An antibody Fv against a Bacillales ASCH/PUA domain

A glutamate near the target's C terminus anchors this site in the starting model, paired with an antibody lysine and flanked by an antibody tryptophan and isoleucine. The target is an ASCH/PUA domain-containing protein from Bacillales, possibly just one domain of it.

Target: MSNQKHELKILPEYFQAVWDRTKTFEIRKNDRSFSVGDTLVLKEWTASEGYTGSAIVLNVTYLFDDLAFLKEGYVILGLSDYISREGLGDEN

Starting Fv: VH: QVQLKESGPGLVAPSQSLSITCTVSGFSLTDYKVHWVRQPPGKGLEWLGVIWLRGKKYYNSALMSRLSINRDNSKSQVFLKLNSLQTDDTAIYYCARGSGDVPIFFAYWGQGTLVTVSA VL: DIQMTQSPASLSASVGETVTITCRASENIRRALAWYQHKQGKSPQLLVYNAVFLAEGVPSRFSGSGSGTQFSLKINSLQPEDFGSYYCQHSEDGITTFGGGTKLEIK

Backbone model:
């Protein structure tokens, strides 16, 4: 079991969906060594203004990388419920 | 190398205003929140407020009528101002920043600056 | 408005003993809790984040546990440098709350 930590940028639309628990996965280029049990810090970010300061901390519960279904180099990461989080949302 | 350093007046009279500067290096104020925390003599840590990456501010509700936080991103400085000082505002004042891993917690602290409010 | 209730307020112990300090949140905060050490004349030092993870450089004799509303900091085999004050902390919606602190003194 890996226990690495990964800080990942996430656009506000997807950040809010993970915050609301309606989105329980992430699709990422596997340019890291993602593994089940790893900690993700999803940091809300936009190209125009950078980080907002909002973040969600959670674990990878499942990793799917089957090339029959995904572009080469991409993985789906199943997400746990949040461990901790801090955010303003639009105006909290 | 992440560093924070507080610079304050040392001794201030009651009813006057306190101004403290936190000078940071090793990171940009547009990337991290900066918090202010104080410790009165013989008492615990008291959070004062925060300025967020985009400039939004939150204050301890008990102090918000007297407290303001501002910054100058180009000088890498965060400013704390506390008006209408009383002797119980005597404390060591700290500025702090979170780590890159978990932005909710304060991994980096300044050395603190003692401010004494005395007639 | 989440309150953090820390106990005991003070504790005396001998070098080599194991001590436990507790922190209670007024609401479920999952694991959004940190522990700090604060020695007189020094800056606070982060010991534990997310209730259970040791901060970089912190000796393994420190451990954090808990989730929800009940949290503990345990110090095994107390050393002379461990005397000082300890604080728990939670942050939510831009607001930070510290526990009242525990002063750990040499017996």
């Amino acid at each position: 079991m890996s226990n690495q930590k990964h800080e990942l940028k996430i656009l506000p639309e997807y950040f809010q969906a993970v915050w609301d628990r309606t989105k329980t996965f992430e699709i990422r280029k596997n340019d890291r060594s993602f593994s089940v049990g790893d900690t993700l810090v999803l940091k809300e970010w936009t190209a125009s203004e950078g980080y907002t300061g909002s973040a969600i901390v959670l674990n990878v519960t499942y990793l799917f990388d089957d090339l029959a279904f995904l572009k080469e180099g991409y993985v789906i990461l199943g997400l746990s419920d949040y461990i901790s989080r801090e955010g303003l949302g639009d105006e909290n | 190398q992440v560093q924070l350093k507080e610079s304050g007046p040392g001794l201030v009279a009651p009813s006057q205003s306190l101004s403290i500067t936190c000078t940071v290096s090793g990171f940009s104020l547009t990337d991290y929140k900066v918090h202010w925390v104080r410790q009165p003599p013989g008492k615990g840590l008291e959070w004062l407020g925060v300025i967020w990456l985009r400039g939004k501010k939150y204050y301890n509700s008990a102090l918000m009528s007297r407290l303001s936080i501002n910054r100058d991103n180009s000088k890498s400085q965060v400013f704390l101002k506390l008006n209408s000082l009383q002797t119980d505002d005597t404390a060591i004042y700290y500025c702090a920043r979170g780590s890159g891993d978990v932005p909710i917690f304060f991994a980096y602290w300044g050395q603190g600056t003692l401010v004494t409010v005395s007639a | 408005d989440i309150q953090m209730t820390q106990s005991p307020a003070s504790l005396s112990a001998s070098v080599g003993e194991t001590v436990t300090i507790t922190c209670r949140a007024s609401e479920n905060i999952r694991r959004a809790l940190a522990w700090y050490q604060h020695k007189q004349g020094k800056s606070p030092q982060l010991l534990v984040y997310n209730a259970v993870f040791l901060a970089e450089g912190v000796p393994s004799r420190f451990s954090g546990s808990g989730s929800g509303t009940q949290f503990s900091l345990k110090i095994n085999s107390l050393q002379p440098e461990d005397f000082g004050s300890y604080y728990c902390q939670h942050s939510e919606d831009g607001i930070t709350t510290f526990g009242g602190g525990t002063k750990l003194e040499i017996k």

Every structure and every change in binding here is a computational prediction, unconfirmed by measurement. Numbering runs sequentially along each chain. Binder residues are marked VH or VL, and unmarked residues belong to the target. Each trial starts from the parent sequence, meaning the best design so far.

Where VH Leu53Gln, VH Gly100Glu and VL Gly94Ala are made, predicted affinity falls steeply. VH Leu53 lies against Tyr51, Thr52 and Gly53, which the glutamine only grazes. VH Glu100 gains a backbone hydrogen bond to Lys43 but puts its carboxylate beside Glu7, while VL Ala94 brushes Glu86. Lost packing and charge repulsion are both plausible costs.

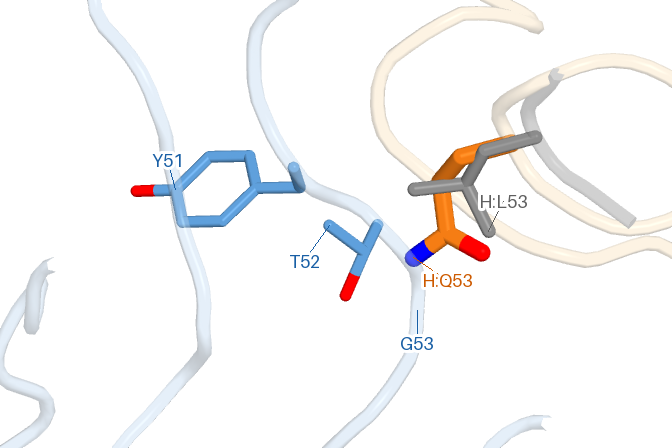
VH Leu53Gln beside Tyr51, Thr52 and Gly53, with the old side chain gray, the new one orange and target residues blue. The close-ups each come from a single predicted structure, whose polar contacts are dashed; only those that persist from model to model count as bonds in the text.

Carrying VH Leu53Phe and VH Arg54Tyr, the Fv is expected to bind far more weakly than the parent sequence. Tyrosine cannot reproduce the salt bridge from VH Arg54 to Glu49, and adjacent rings may fit poorly around Thr52, but the model is too uncertain to show their contacts.

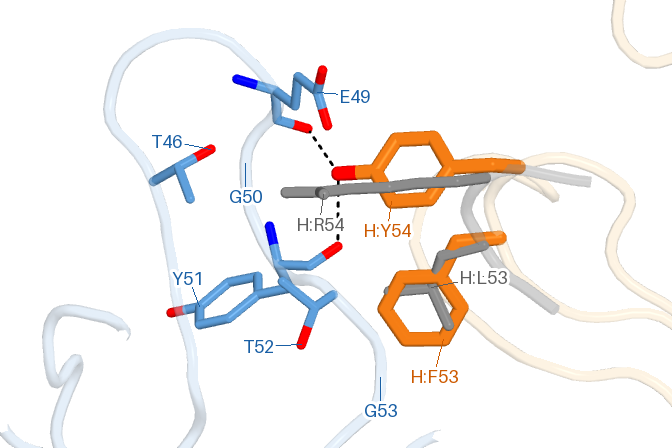
VH Leu53Phe and VH Arg54Tyr with Thr46 and the stretch from Glu49 to Gly53.

Relative to the parent sequence, VH Leu53Met with VH Arg54Leu leaves the predicted association about the same. Methionine keeps the packing on Tyr51 and Gly53, and leucine covers Glu49 and Thr52 without the arginine's salt bridge or its hydrogen bond to the Gly50 backbone. New contacts, including VH Lys56 and VH Tyr58 with Gly89, may compensate. The pair is not kept.

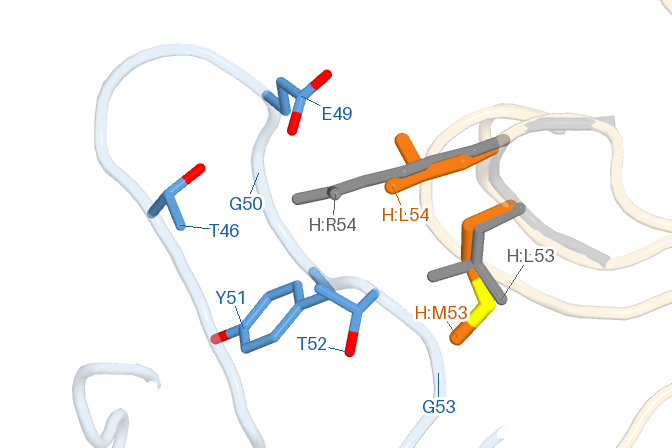
VH Leu53Met and VH Arg54Leu near Glu49, Tyr51, Thr52 and Gly53.

With VH Tyr58Glu and VH Gly100Arg, computed affinity drops sharply. VH Glu58 loses the tyrosine's light touch on Leu88, and VH Trp52 slips off Gly87. VH Arg100 rests against Glu7, which the glycine hardly reached, yet forms no salt bridge. These modest changes do not fully explain so large a loss.

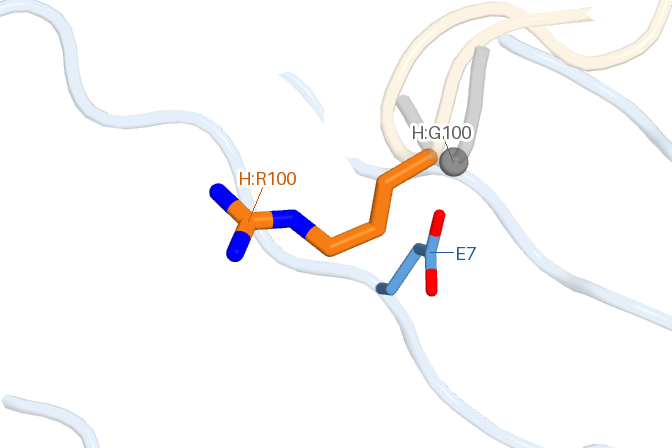
VH Gly100Arg beside Glu7.

Carrying VH Asp31Tyr, VH Arg54Lys and VL Arg30Trp, the Fv is predicted to be a much weaker binder. VH Asp31 has no stable contact to lose, but both arginines make salt bridges, VH Arg54 to Glu49 and VL Arg30 to Asp81. Lysine keeps the charge and tryptophan does not. The complex cannot be modelled reliably, so the cause stays open.

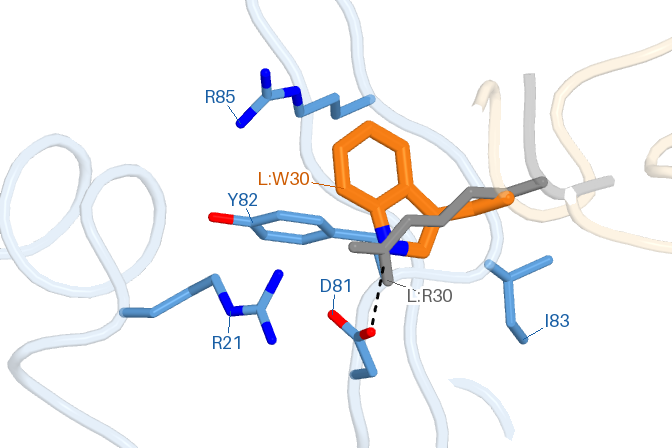
VL Arg30Trp among Arg21, Asp81, Tyr82, Ile83 and Arg85.

Against the parent sequence, VH Asp101His with VH Pro103Ile makes little difference to the modelled association. Histidine retains the backbone hydrogen bond to Glu7, replaces the like-charge approach with another hydrogen bond, and leans on Lys5. Isoleucine extends the proline's packing from Ala55 to Val57. VL Tyr49 loses its hydrogen bond to Lys5, but it is unclear why the added contacts bring no gain. Neither replacement is kept.

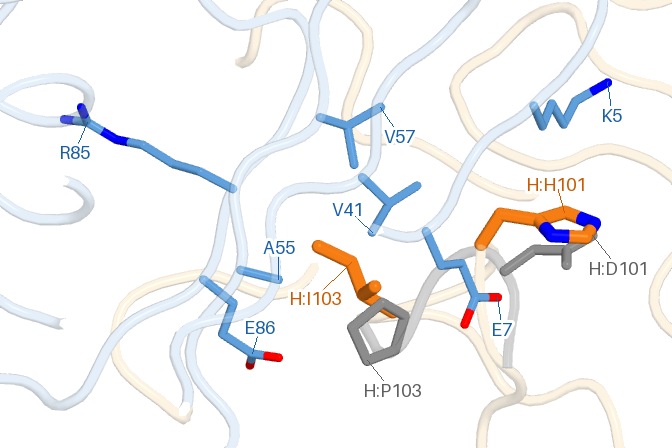
VH Asp101His and VH Pro103Ile with Lys5, Glu7, Ala55 and Val57.

Where VH Ile104Leu is made, predicted affinity climbs. Isoleucine packs only against Glu86, whereas leucine lies along Ser84, Arg85 and Glu86, and VH Pro103 picks up Val41. Moving the branch point one carbon outward probably fits the same hydrophobic volume more closely to this strand. This becomes the parent sequence.

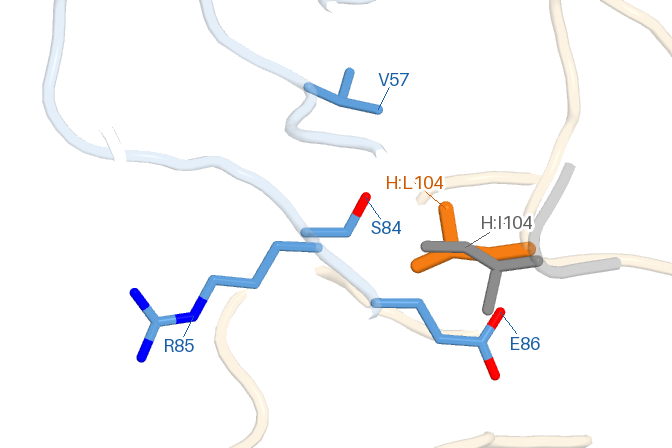
VH Ile104Leu beside Val57, Ser84, Arg85 and Glu86.

Carrying VH Gly100Ser and VH Asp101Ala, the Fv is expected to bind more tightly. The backbone hydrogen bonds to Lys43 and Glu7 survive, and the serine hydroxyl adds bonds to both residues. Alanine removes a carboxylate from beside Glu7. Either change could outweigh the lost contact between VH Pro103 and Ala55, and both are carried forward.

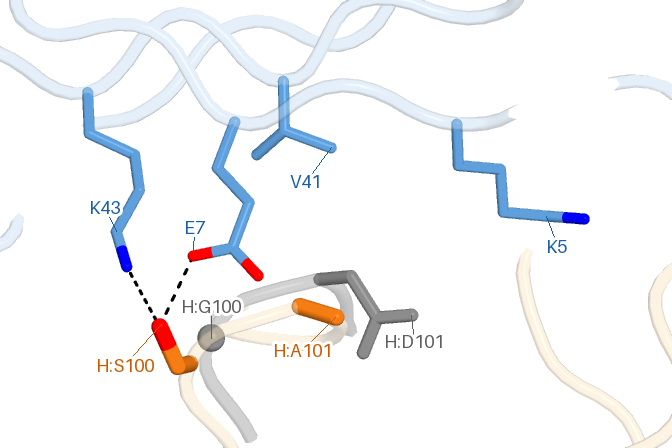
VH Gly100Ser and VH Asp101Ala with Lys5, Glu7, Val41 and Lys43.

Relative to this new parent sequence, VL Arg30Pro with VL Phe53Ser leaves the computed association essentially unaltered. Proline still rests on Tyr82 but gives up the bond to its backbone and the Asp81 salt bridge, while serine loses the ring's contact with Lys5. Relief of repulsion from Arg21 may offset these losses. The parent sequence stands.

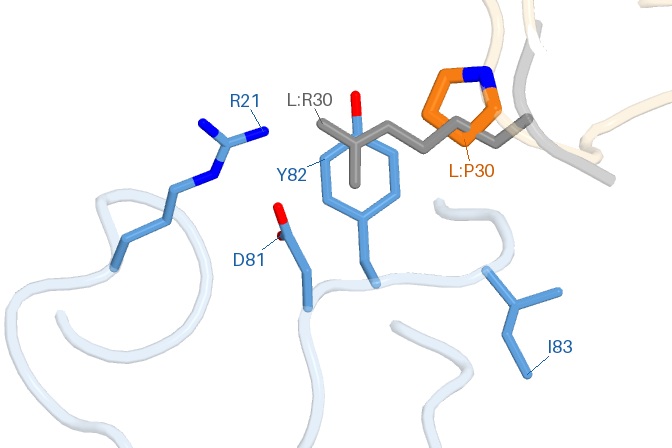
VL Arg30Pro near Arg21, Asp81, Tyr82 and Ile83.

With VH Ala101Asp and VL Phe53Trp, predicted affinity declines. The tryptophan reaches Thr39 as well as Lys5, but the aspartate returns a negative charge to the vicinity of Glu7, and VH Pro103 leaves Val41. Repulsion is a reasonable suspect, though the trial does not isolate it.

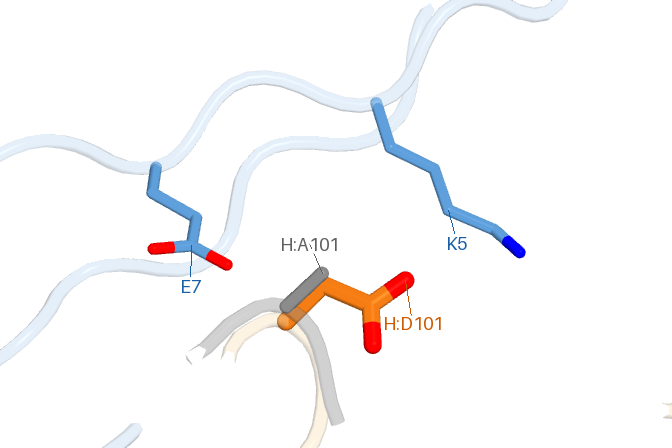
VH Ala101Asp beside Lys5 and Glu7.

Carrying VH Leu104Ile, VL Arg31His and VL Phe53Leu, the Fv is modelled as a far weaker binder. Isoleucine retreats to Glu86 alone, reversing a favorable replacement, so it probably contributes. VL His31 preserves the packing and backbone pairing with Ile83, but VL Leu53 loses Lys5, and the VH Ser100 hydroxyl lets go of Lys43.

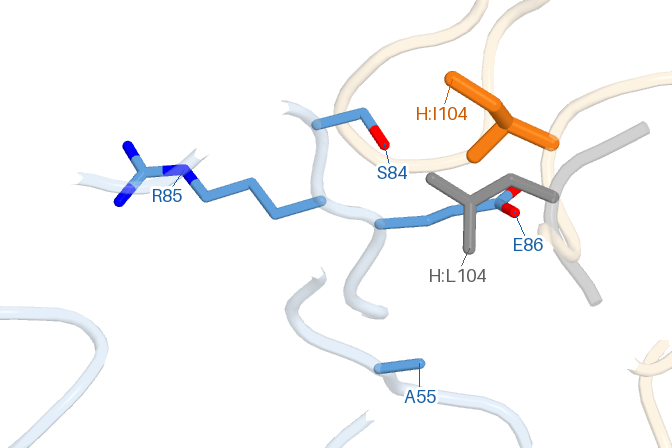
VH Leu104Ile with Ala55, Ser84, Arg85 and Glu86.

Compared with the parent sequence, VH Trp52Gly, VH Leu104Phe and VL Arg31Gln greatly weaken the predicted association. Phenylalanine adds Ala55 and Val57 to the leucine's contacts, and glutamine holds on to Ile83. Glycine, however, leaves nothing where the indole covered Gly53, Glu86, Gly87 and Leu88. That is the most visible loss, although the other replacements may share the cost.

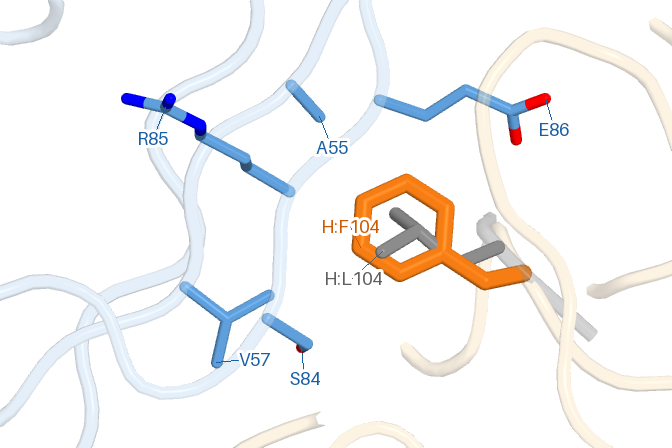
VH Leu104Phe among Ala55, Val57, Ser84, Arg85 and Glu86.

Where VH Leu53Asn, VL Arg30Lys and VL Ala32Asn are made, computed affinity rises. VH Asn53 stays against Thr52 and trades the leucine's other packing for a hydrogen bond to the Tyr51 backbone, while VH Arg54 gains one to Thr46. VL Asn32 keeps the alanine's contact with Ser84 and bonds to the Arg85 backbone. VL Lys30 retains the Asp81 salt bridge and Tyr82 packing, losing the bond to the Tyr82 backbone. Short amides suit exposed peptide groups, which may explain the gain. All three enter the parent sequence.

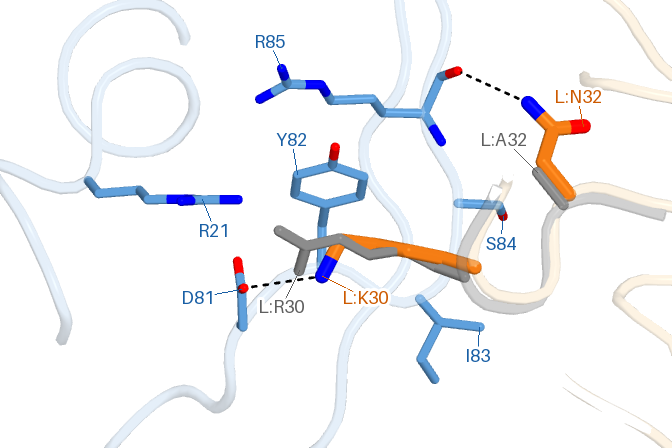
VL Arg30Lys and VL Ala32Asn with Arg21 and the stretch from Asp81 to Arg85.

Carrying VH Asn53Gly, VH Leu104Phe and VL Asn32Leu, the Fv is expected to bind much less well. The amides that bond to the Tyr51 and Arg85 backbones are gone, and a larger ring replaces the leucine beside Glu86. No trustworthy arrangement of the complex emerges, so these are only candidate causes.

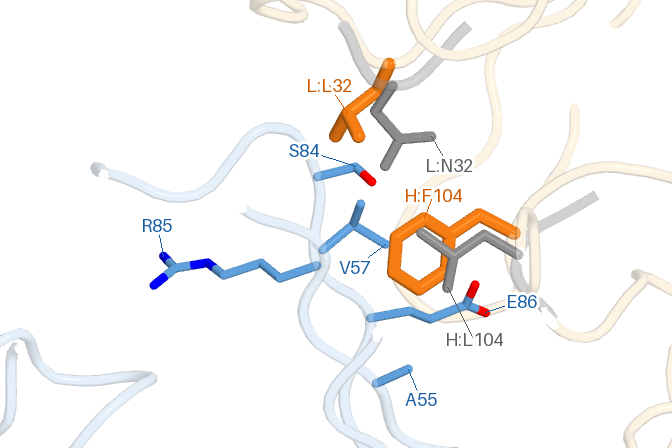
VH Leu104Phe and VL Asn32Leu near Val57, Ser84, Arg85 and Glu86.

Relative to the parent sequence, VH Leu104His alone weakens the modelled association severely. Histidine still meets Arg85 and Glu86 but loses Ser84. A flat, polar ring seems a poor substitute for leucine's aliphatic shape.

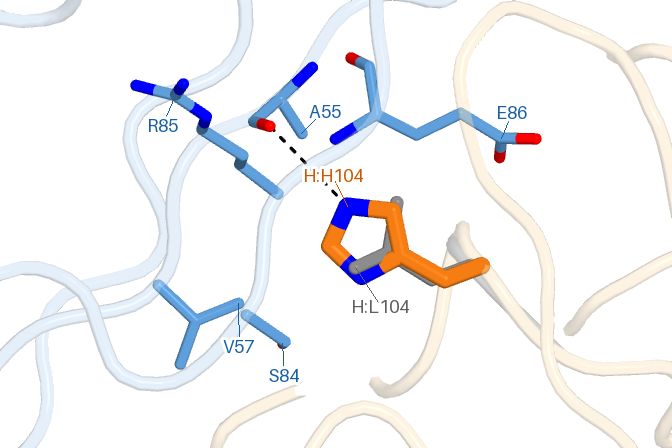
VH Leu104His with Ala55, Val57, Ser84, Arg85 and Glu86.

With VL Arg31His and VL Phe53Tyr, predicted affinity falls a long way. Histidine maintains the arginine's contacts with Ile83. Tyrosine leaves Lys5 and only skims Asn3, Thr39, Asn59 and Ile83, while VL Tyr49 gains a hydrogen bond to Lys5. VL His31 has now appeared in two large losses, but never alone, and its contacts offer no explanation.

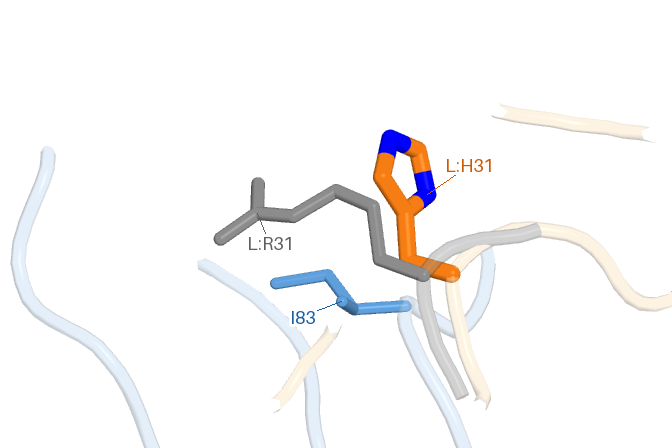
VL Arg31His beside Ile83.

Carrying only VH Asn53Phe, the Fv is predicted to bind far more weakly. A phenyl ring cannot make the amide's hydrogen bond to the Tyr51 backbone and may be too bulky beside Thr52. As with the earlier phenylalanine here, the binding geometry is unresolved.

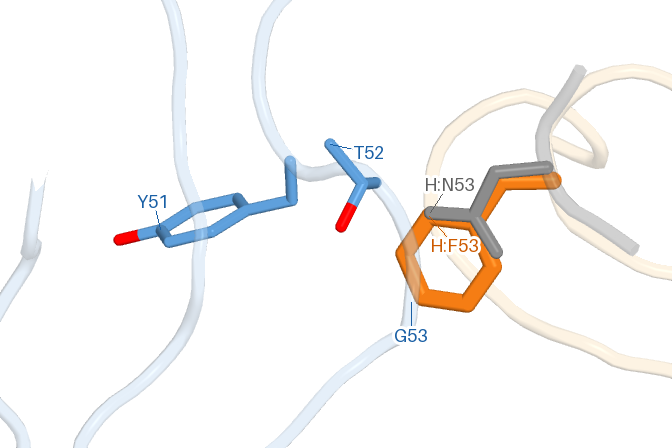
VH Asn53Phe with Tyr51, Thr52 and Gly53.

Against the parent sequence, VH Asn53Ser greatly weakens the computed association. Serine bonds to the backbones of Tyr51 and Thr52 but lacks the asparagine's packing on Thr52, and VH Arg54 loses its bond to Gly50. Hydrogen bonding alone is apparently insufficient, and the side chain may also need to fill this space.

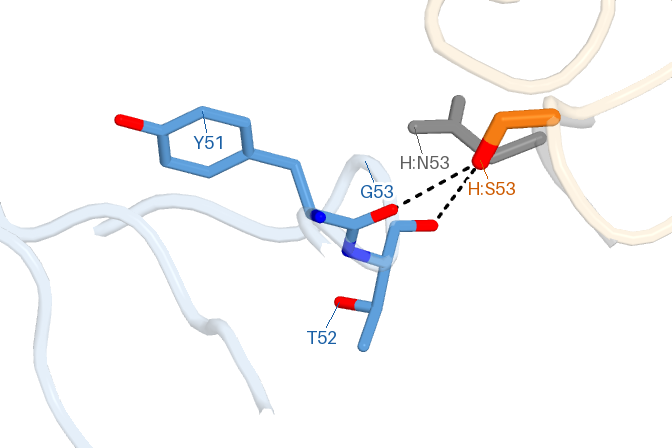
VH Asn53Ser with Tyr51, Thr52 and Gly53.

The best design overall, predicted to bind far better than the start, carries VH Leu53Asn, VH Gly100Ser, VH Asp101Ala, VH Ile104Leu, VL Arg30Lys and VL Ala32Asn. Its interface is modelled with confidence.

Final Fv: VH: QVQLKESGPGLVAPSQSLSITCTVSGFSLTDYKVHWVRQPPGKGLEWLGVIWNRGKKYYNSALMSRLSINRDNSKSQVFLKLNSLQTDDTAIYYCARGSSAVPLFFAYWGQGTLVTVSA VL: DIQMTQSPASLSASVGETVTITCRASENIKRNLAWYQHKQGKSPQLLVYNAVFLAEGVPSRFSGSGSGTQFSLKINSLQPEDFGSYYCQHSEDGITTFGGGTKLEIK

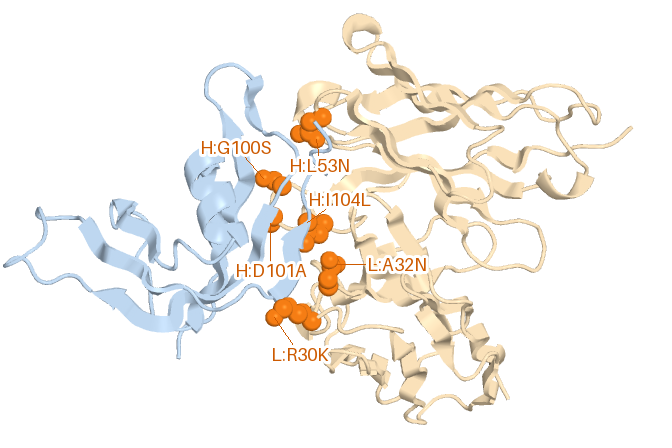
The whole final complex, with the target pale blue, the binder pale orange and side chains that differ from the start as orange spheres.

The predictions favor a binder that follows the target closely from Asp81 to Glu91. Around Glu86, that means the charge of VH Lys33, the broad ring of VH Trp52 and, most directly supported, leucine at VH 104 over isoleucine or histidine. VL Arg31 pairs its backbone with Ile83, while the amides of VL Asn50 and VL Asn32 bond to Ser84 and the Arg85 backbone. VH Lys56 and VL Lys30 form salt bridges at either end, though the one to Asp81 appears negotiable, as does that from VH Arg54 to Glu49.

Beside Tyr51 and Thr52, the predictions favor asparagine at VH 53, which both packs and hydrogen-bonds, and strongly disfavor phenylalanine or serine. Near Glu7 and Lys43 they favor the small, neutral pair VH Ser100 and VH Ala101. On the weaker evidence of combined replacements, they argue against either charge at VH 100, an acid at VH 101, histidine at VL 31 and removal of the VH Trp52 ring.